Engineer: Which surface of the target, a ComF family protein from Lactobacillus selangorensis, does this 68-residue minibinder cover?

The target is: MQIACPGCCRPKTAHLCDECQRWQHLYPQEHFRHTALFHFNPAMSTYFQNYKTHGDYRLRRLFECNLKHYFETVTDDCLFVPIPTDAKHAERRGFDPVQGIYGEVVSLTPLLNKKTTAMAQAAKSRAGRLASPQFFEWSAATAVPASKRILLLDDVYTTGRTLFHARACLRQAGYQGRIDSFSVAR

The starting binder is: MSHRRIVEEFRRRLARAARTMDASELFAEFIRLALEFLRQGEDLTRSVLTQLQEIFQEYLEKLRQGRR

Predicted structure:
């Protein structure tokens, strides 16, 4: 029997977990579901240290078969939207980690750019008096029809902050359809 | 040298691990072995990764069915 949080698939929780309850309080009109393929453990930490921190691009494919198998079950008309890394990190590392993991698995539709550290700090200063600073900005030329579900793709889910910033950015840009999310690990 | 040798060695090691490890531990061993092969200079091409993943799924399924 599988017992997991209906919001984020946190294991061993039959009801909406405390983190998801806080997100629901902040976003009372949102319906959200995050799915993760694996539990985050020391081996997964070692993987991400080698892949992201040390920049070993060869590791991008380690979960390719598991991901392809999962995404074969995703049969609805949805857009696979990658969570971006900022341009400085991508340049320094030599690749975007999320695009590396998912790019040969599904057809990615980039709709978001991550604000740079300077842009994020500037926005934080202004928004700190009014609202929480936003991590992302809309970067697509055309609107997405509400009939297409958006599935946000990330590498690791911890508290959901990144994904809720991305969700808020999509709503600010006018998208009114369903938004769910997926990561390799949680 | 050949990817067949890599795949055969991986199968042998994963089969041994599966006798004593649960599914979560077996997944951790899969990652550790893949990283070990990379450190030895082996290239984990798409073809090799496909075969390694098929072996991993085979043993994961055996654990779910209660086999050793």
């Amino acid at each position: 029997m599988q017992i997991a949080c209906p919001g984020c698939c946190r294991p061993k929780t039959a009801h909406l977990c405390d983190e998801c309850q806080r997100w629901q309080h902040l976003y009372p009109q949102e319906h959200f579901r995050h799915t993760a393929l694996f539990h985050f453990n020391p081996a997964m930490s070692t993987y991400f240290q080698n892949y992201k921190t040390h920049g070993d691009y060869r590791l991008r494919r380690l979960f390719e078969c598991n991901l392809k198998h999962y995404f074969e079950t995703v049969t609805d008309d949805c857009l696979f939207v990658p969570i971006p890394t900022d341009a400085k990190h991508a340049e320094r590392r030599g690749f975007d980690p999320v695009q590396g993991i998912y790019g040969e698995v599904v057809s990615l539709t980039p709709l978001l750019n991550k604000k740079t550290t300077a842009m994020a700090q500037a926005a934080k200063s202004r928004a700190g008096r009014l609202a929480s600073p936003q991590f992302f900005e809309w970067s697509a030329a055309t609107a997405v029809p509400a009939s297409k579900r958006i599935l946000l793709l990330d590498d690791v889910y911890t508290t959901g902050r990144t994904l809720f910033h991305a969700r808020a950015c999509l709503r600010q840009a006018g998208y009114q359809g369903r938004i769910d999310s997926f990561s390799v690990a949680r | 040298m050949s990817h067949r040798r890599i795949v055969e060695e991986f199968r042998r090691r994963l089969a041994r691990a599966a006798r004593t490890m649960d599914a979560s531990e077996l997944f951790a061993e899969f990652i550790r072995l893949a990283l070990e092969f990379l450190r030895q200079g082996e290239d984990l091409t798409r073809s090799v990764l496909t075969q390694l993943q098929e072996i991993f799924q085979e043993y994961l399924e055996k654990l779910r069915q209660g086999r050793r």

Analyst: The site is largely helical, spanning target Ala43 to Asn50 and Arg58 to His69, with loops supplying Phe38, His39, Asn41 and Asp56. Every structure and binding outcome here is computed, not measured. Each variant is compared with the reference, the best design so far. For now that is the starting binder, which has no reliably predicted placement on the target.

Engineer: Give me a call on binder alanine 28 to isoleucine, in helix 2, with no contacts to go on: keep, cut, or indifferent?

Analyst: Cut; predicted binding worsens. The variant has no reliable placement either, so contacts cannot explain why.

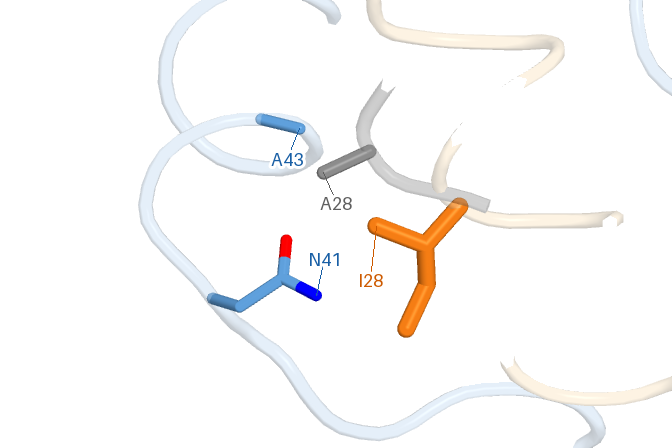
Binder alanine 28 to isoleucine, with the old side chain gray, the new one orange, and target Asn41 and Ala43 blue. Dashes in these pictures mark polar contacts in a single prediction; a bond that most other predictions lack is treated as absent in the text.

Engineer: Is leucine 35 to alanine, also in the unplaced binder's helix 2, expected to keep, gain or lose binding?

Analyst: Likely to lose binding. Alanine offers less hydrophobic surface, but with the placement still uncertain, that explanation is a guess.

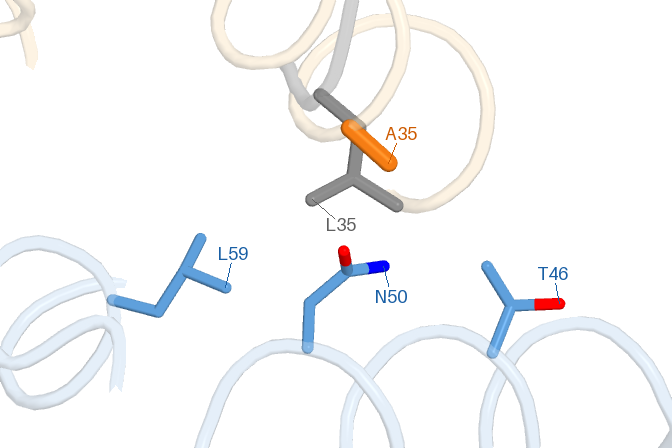
Binder leucine 35 to alanine, with target Thr46, Asn50 and Leu59.

Engineer: Say we change glutamine 53 to serine in binder helix 3, again without known contacts. Gain, loss, or no real change?

Analyst: A large predicted gain, and this becomes the reference. The binder now has a well-defined position, with Ser53 resting against target Cys65 and hydrogen bonding to its backbone and to Asn66. A short polar side chain probably lets the helices approach where glutamine is too long.

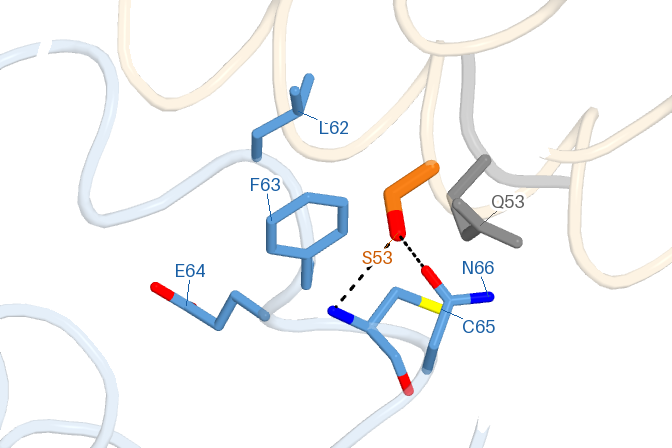
Binder glutamine 53 to serine, with target Leu62 through Asn66.

Engineer: In helix 2, binder Ile31 lies against target Ala43, Met44 and Phe63. Can isoleucine 31 to valine be regarded as beneficial?

Analyst: No, it is predicted to be detrimental. Valine retains Ala43 and Phe63 but loses Met44. One carbon smaller, it seems to underfill this hydrophobic patch.

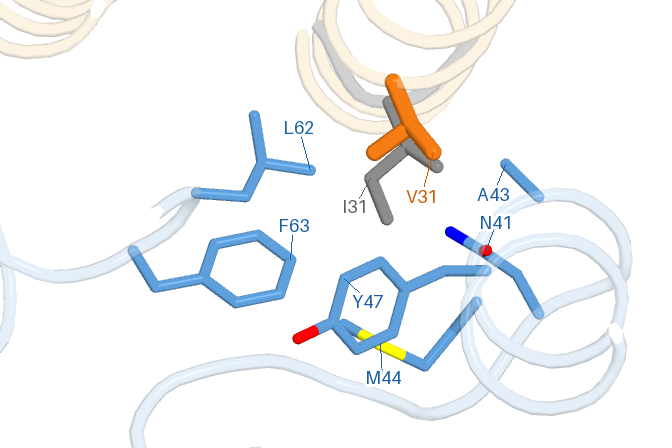
Binder isoleucine 31 to valine, with target Ala43, Met44, Tyr47 and Phe63.

Engineer: A turn earlier, binder Phe27 contacts target Phe38, Met44 and Phe63. With phenylalanine 27 to leucine, should we expect improvement?

Analyst: Yes, improvement is expected, and the change joins the reference. Leucine keeps those partners, while binder Ile31 gains target Tyr47, binder Leu35 reaches target Asn50, and binder Glu61 hydrogen bonds to target His69. Removing the bulky ring may let both helices settle more closely.

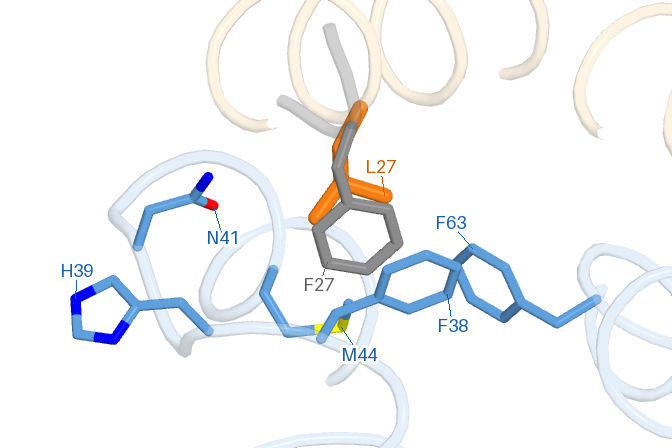
Binder phenylalanine 27 to leucine, with target Phe38, Met44 and Phe63.

Engineer: Binder Ser24, in helix 2, grazes target Asn41. Ile31 sits in its hydrophobic patch, and binder Phe56, in helix 3, meets target Phe38 and Asn66. Are serine 24 to leucine, isoleucine 31 to serine and phenylalanine 56 to leucine together likely to make the binder stickier?

Analyst: No, it is predicted to be far less sticky, with no dependable placement. Losing hydrophobic bulk at 31 is a plausible cause, but this variant cannot separate the changes.

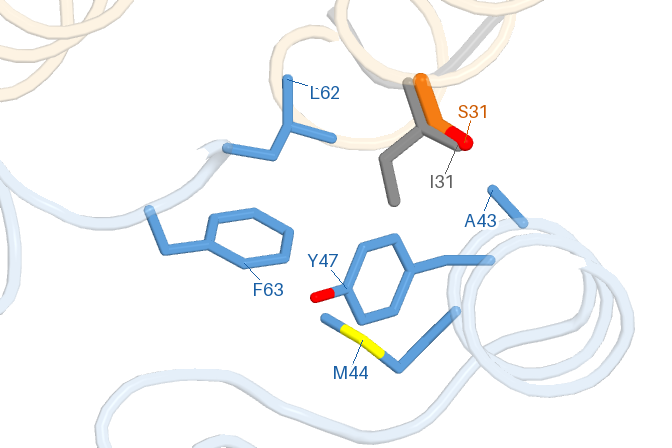
Binder isoleucine 31 to serine, overlaid on the reference pose, with target Ala43, Met44, Tyr47 and Phe63.

Engineer: Binder Arg46, in helix 3, leans on target Arg61, lies near the like charges of that residue and Lys68, and forms a salt bridge with target Glu104. Arginine 46 to glutamine: keep, cut, or indifferent?

Analyst: Indifferent; predicted binding is about flat, so the reference stands. Glutamine still touches Arg61. Relief from repulsion may offset the lost salt bridge.

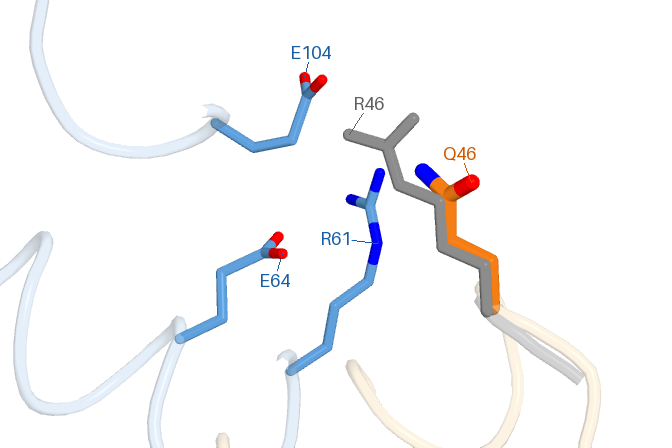
Binder arginine 46 to glutamine, with target Arg61, Glu64 and Glu104.

Engineer: Binder Ile31 touches target Ala43, Met44, Tyr47 and Phe63. Should isoleucine 31 to asparagine keep, gain or lose binding?

Analyst: It is expected to lose a great deal, and the binder can no longer be placed with confidence. Asparagine is similar in size, so the likely cost is burying a polar amide among hydrophobic side chains.

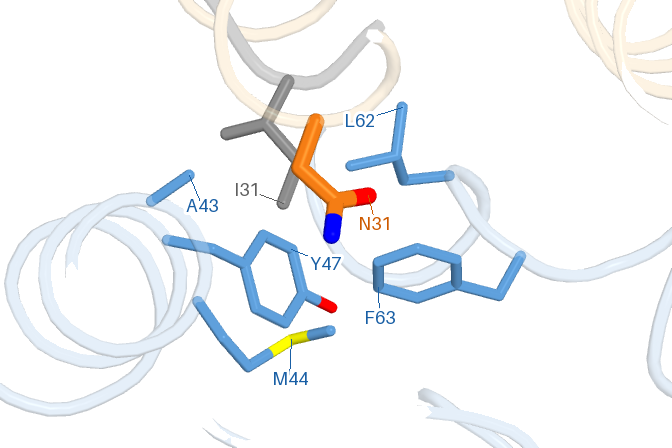
Binder isoleucine 31 to asparagine, with target Ala43, Met44, Tyr47 and Phe63.

Engineer: Say we change binder leucine 27 to asparagine, where leucine meets target Phe38, Met44 and Phe63. Gain, loss, or no real change?

Analyst: No real change is predicted, and leucine stays. Asparagine keeps only Phe38 of those partners and hydrogen bonds to target Asn41. Binder Ile31 and Leu35 lose target Tyr47 and Asn50, respectively. The new bond may compensate, suggesting that position 27 borders both polar and hydrophobic surface.

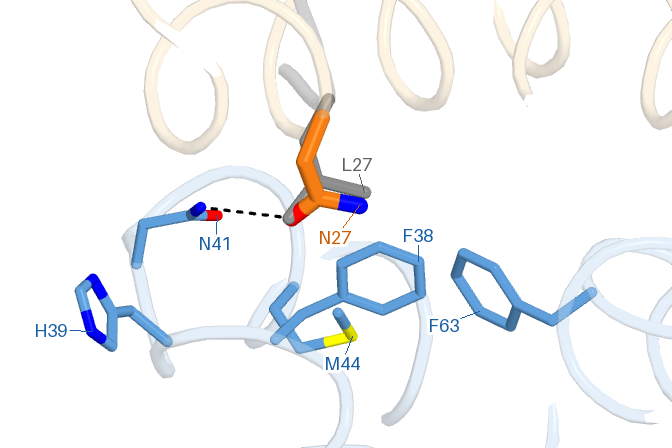
Binder leucine 27 to asparagine, with target Phe38, Asn41, Met44 and Phe63.

Engineer: Starting from those same leucine contacts, can leucine 27 to arginine be regarded as beneficial?

Analyst: No, it is computed to be strongly detrimental. Arginine touches target Phe38 and Met44 and hydrogen bonds to the His39 backbone, while binder Ser24 bonds to target Asn41. But position 27 loses target Phe63, binder Ile31 loses target Met44, and binder Glu61 loses target His69. The long, charged side chain probably disturbs the fit more than the new bonds repay.

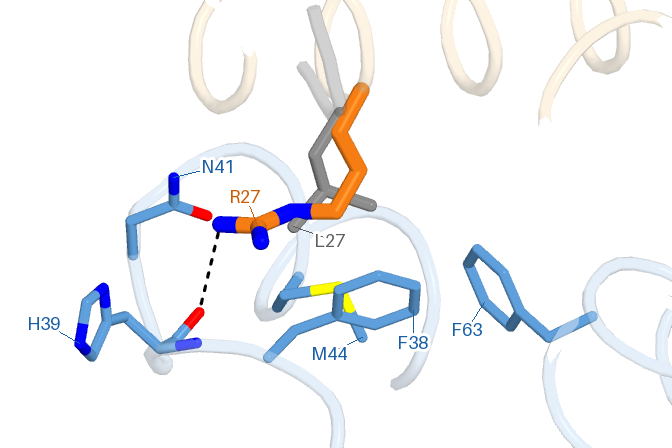
Binder leucine 27 to arginine, with target Phe38, His39, Met44 and Phe63.

Engineer: Take that Leu27 again, plus two binder helix 3 residues: Leu49, against target Arg58 and Arg61, and Leu60, against target Phe38. Should we expect improvement from combining leucine 27 to phenylalanine, leucine 49 to glutamate and leucine 60 to lysine?

Analyst: No, expect a steep decline, with no trustworthy placement. Phenylalanine reverses an earlier gain, and charges replacing the other leucines may spoil their packing, though each change's share is unknown.

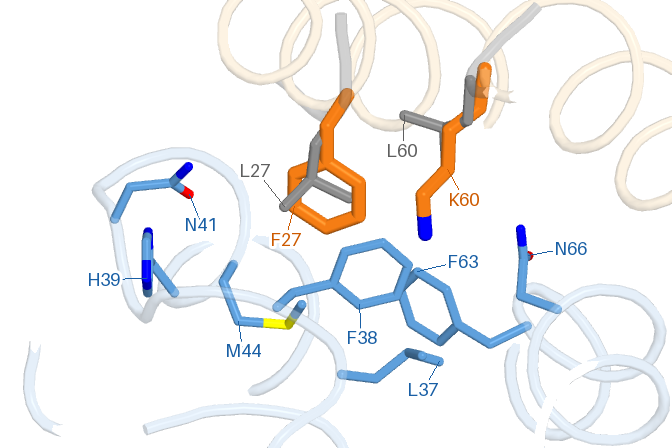
Binder leucine 27 to phenylalanine and leucine 60 to lysine, with target Phe38, Met44, Phe63 and Asn66.

Engineer: Binder Ser24 only brushes target Asn41. Is serine 24 to leucine alone likely to make the binder stickier?

Analyst: No, the prediction is far less sticky, and the placement becomes uncertain. So faint a contact hardly explains that, although leucine may suit this polar edge poorly. The earlier triple containing this change therefore cannot be blamed simply on position 31.

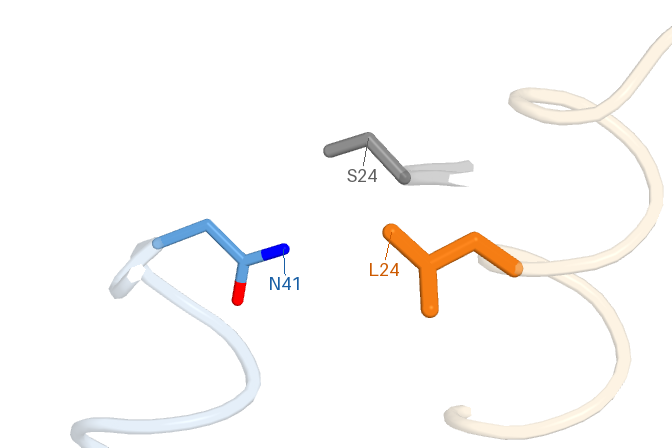
Binder serine 24 to leucine, overlaid on the reference pose, with target Asn41.

Engineer: In helix 2, binder Ala28 skims target Ala43, and binder Leu38 contacts target Arg58 and Leu59. Binder Arg46 still meets target Arg61 and Glu104. Your call on alanine 28 to serine, leucine 38 to lysine and arginine 46 to isoleucine together: keep, cut, or indifferent?

Analyst: Keep; predicted binding improves, and all three enter the reference. Ser28 hydrogen bonds to target Asn41. Lys38 hydrogen bonds to target Asn50 and lies against Asp56, forming a salt bridge. Ile46 touches target Arg61 without repulsion, but gives up the Glu104 bridge. Better polar pairing may explain the gain, though no single change can take the credit.

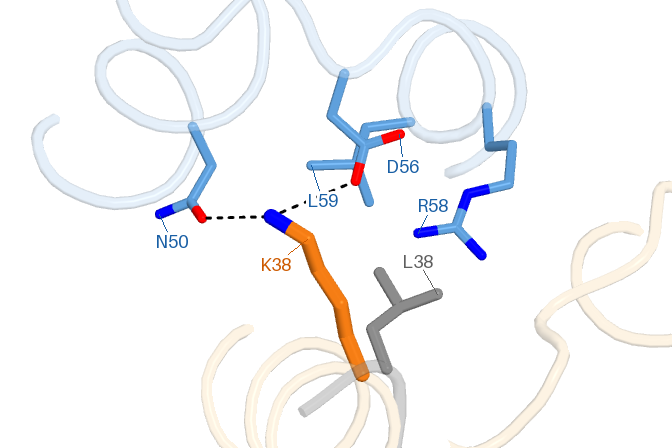
Binder leucine 38 to lysine, with target Asn50, Asp56, Arg58 and Leu59.

Engineer: Binder Phe56 rests on target Phe38 and Asn66. Is phenylalanine 56 to valine expected to keep, gain or lose binding?

Analyst: It is expected to lose heavily. Valine misses Phe38 and scarcely reaches Asn66. Binder Leu27, Ile31 and Ala34 also lose target Met44, Tyr47 and Leu62, respectively, so the ring appears to help seat helix 2 as well.

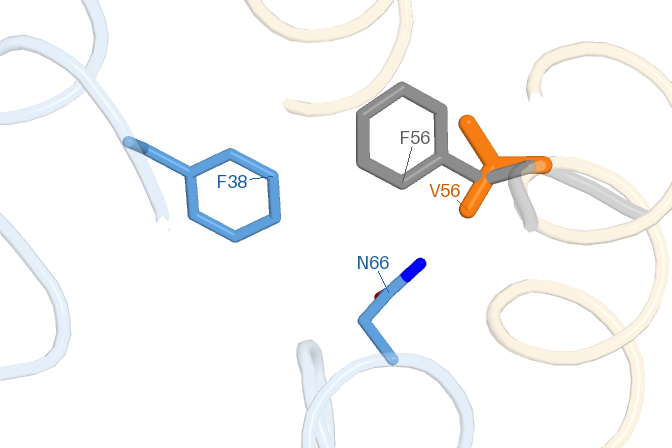
Binder phenylalanine 56 to valine, with target Phe38 and Asn66.

Engineer: Say we change binder serine 24 to glutamate, at that light contact with target Asn41. Gain, loss, or no real change?

Analyst: No real change in modelled binding, so serine stays. Glutamate touches target His39 and hydrogen bonds to it, perhaps gaining little because water competes. Leucine's problem thus seems more chemistry than size, although the reference has since changed.

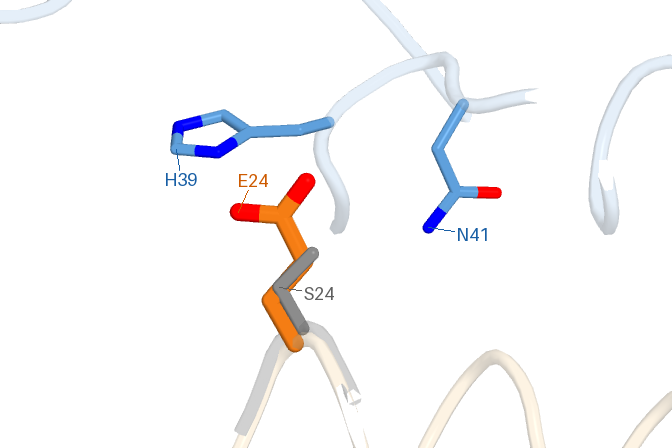
Binder serine 24 to glutamate, with target His39 and Asn41.

Engineer: Binder Ile46 sits against target Arg61. Can isoleucine 46 to proline be regarded as beneficial?

Analyst: Yes, it is predicted to be beneficial, and it enters the reference. Proline touches the same Arg61, so contacts do not explain the gain. Its rigidity may help near the start of helix 3, where proline is better tolerated than mid-helix.

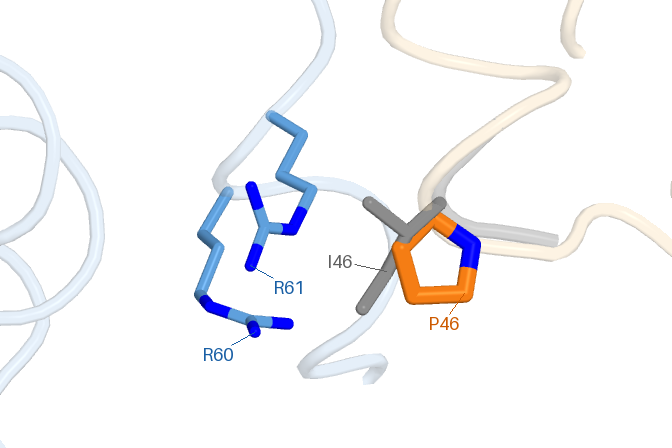
Binder isoleucine 46 to proline, with target Arg60 and Arg61.

Engineer: Binder Leu35 contacts target Thr46, Asn50 and Leu59. If we introduce leucine 35 to phenylalanine, should the binder improve?

Analyst: No, expect no meaningful change, and leucine stays. The ring keeps Asn50 and Leu59 and trades Thr46 for target Tyr47, while binder Ile31 loses Tyr47 and binder Ala34 loses target Leu62. The extra bulk seems only to redistribute packing.

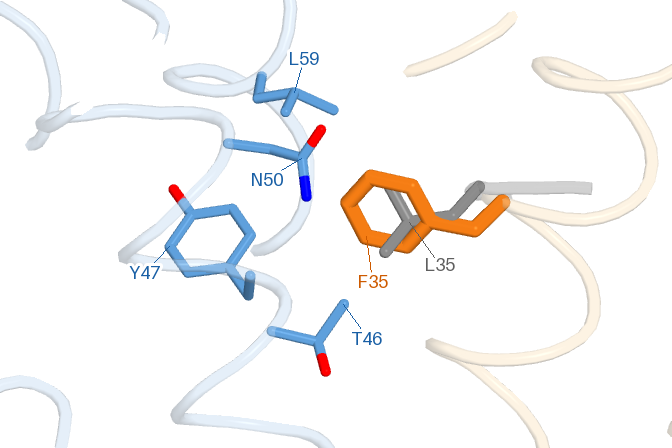
Binder leucine 35 to phenylalanine, with target Thr46, Tyr47, Asn50 and Leu59.

Engineer: Which design is best overall?

Analyst: The one carrying phenylalanine 27 to leucine, alanine 28 to serine, leucine 38 to lysine, arginine 46 to proline and glutamine 53 to serine. It is predicted to bind far better than the start, with a confidently modelled interface.

Its sequence is: MSHRRIVEEFRRRLARAARTMDASELLSEFIRLALEFKRQGEDLTPSVLTQLSEIFQEYLEKLRQGRR

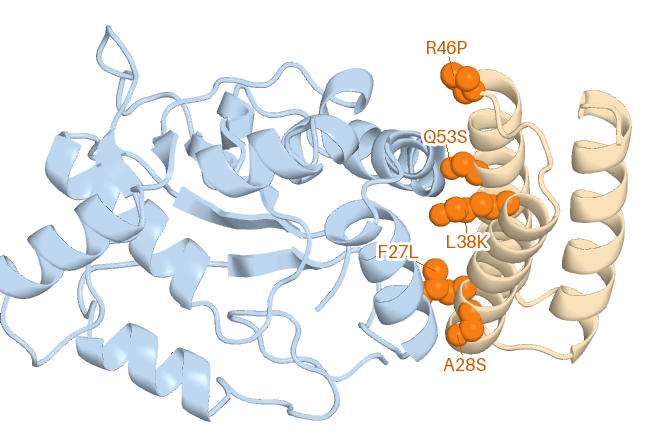
The final complex, with the target pale blue, the binder pale orange, and side chains that differ from the start as orange spheres.

Engineer: What does this target want from a binder?

Analyst: The predictions favor a closely fitted hydrophobic center. Binder Ile31 fills the patch of target Ala43, Met44, Tyr47 and Phe63, and binder Phe56 reaches target Phe38. Binder Phe30, Leu35, Leu49 and Leu60 add surrounding packing, and position 27 suits a medium, uncharged side chain such as leucine or asparagine.

They also favor a small serine at binder position 53, bonding to the target backbone around Cys65 and to Asn66, and proline at 46 beside target Arg61. Binder Ser28 and Lys38 pair with target Asn41, Asn50 and Asp56, though their support comes only from a combined variant.

In the binder, the predictions argue against a smaller or polar residue at 31, valine at 56, arginine at 27 and leucine at 24, and less certainly against charges at 49 and 60. An added hydrogen bond is not expected to improve binding when it costs the central packing.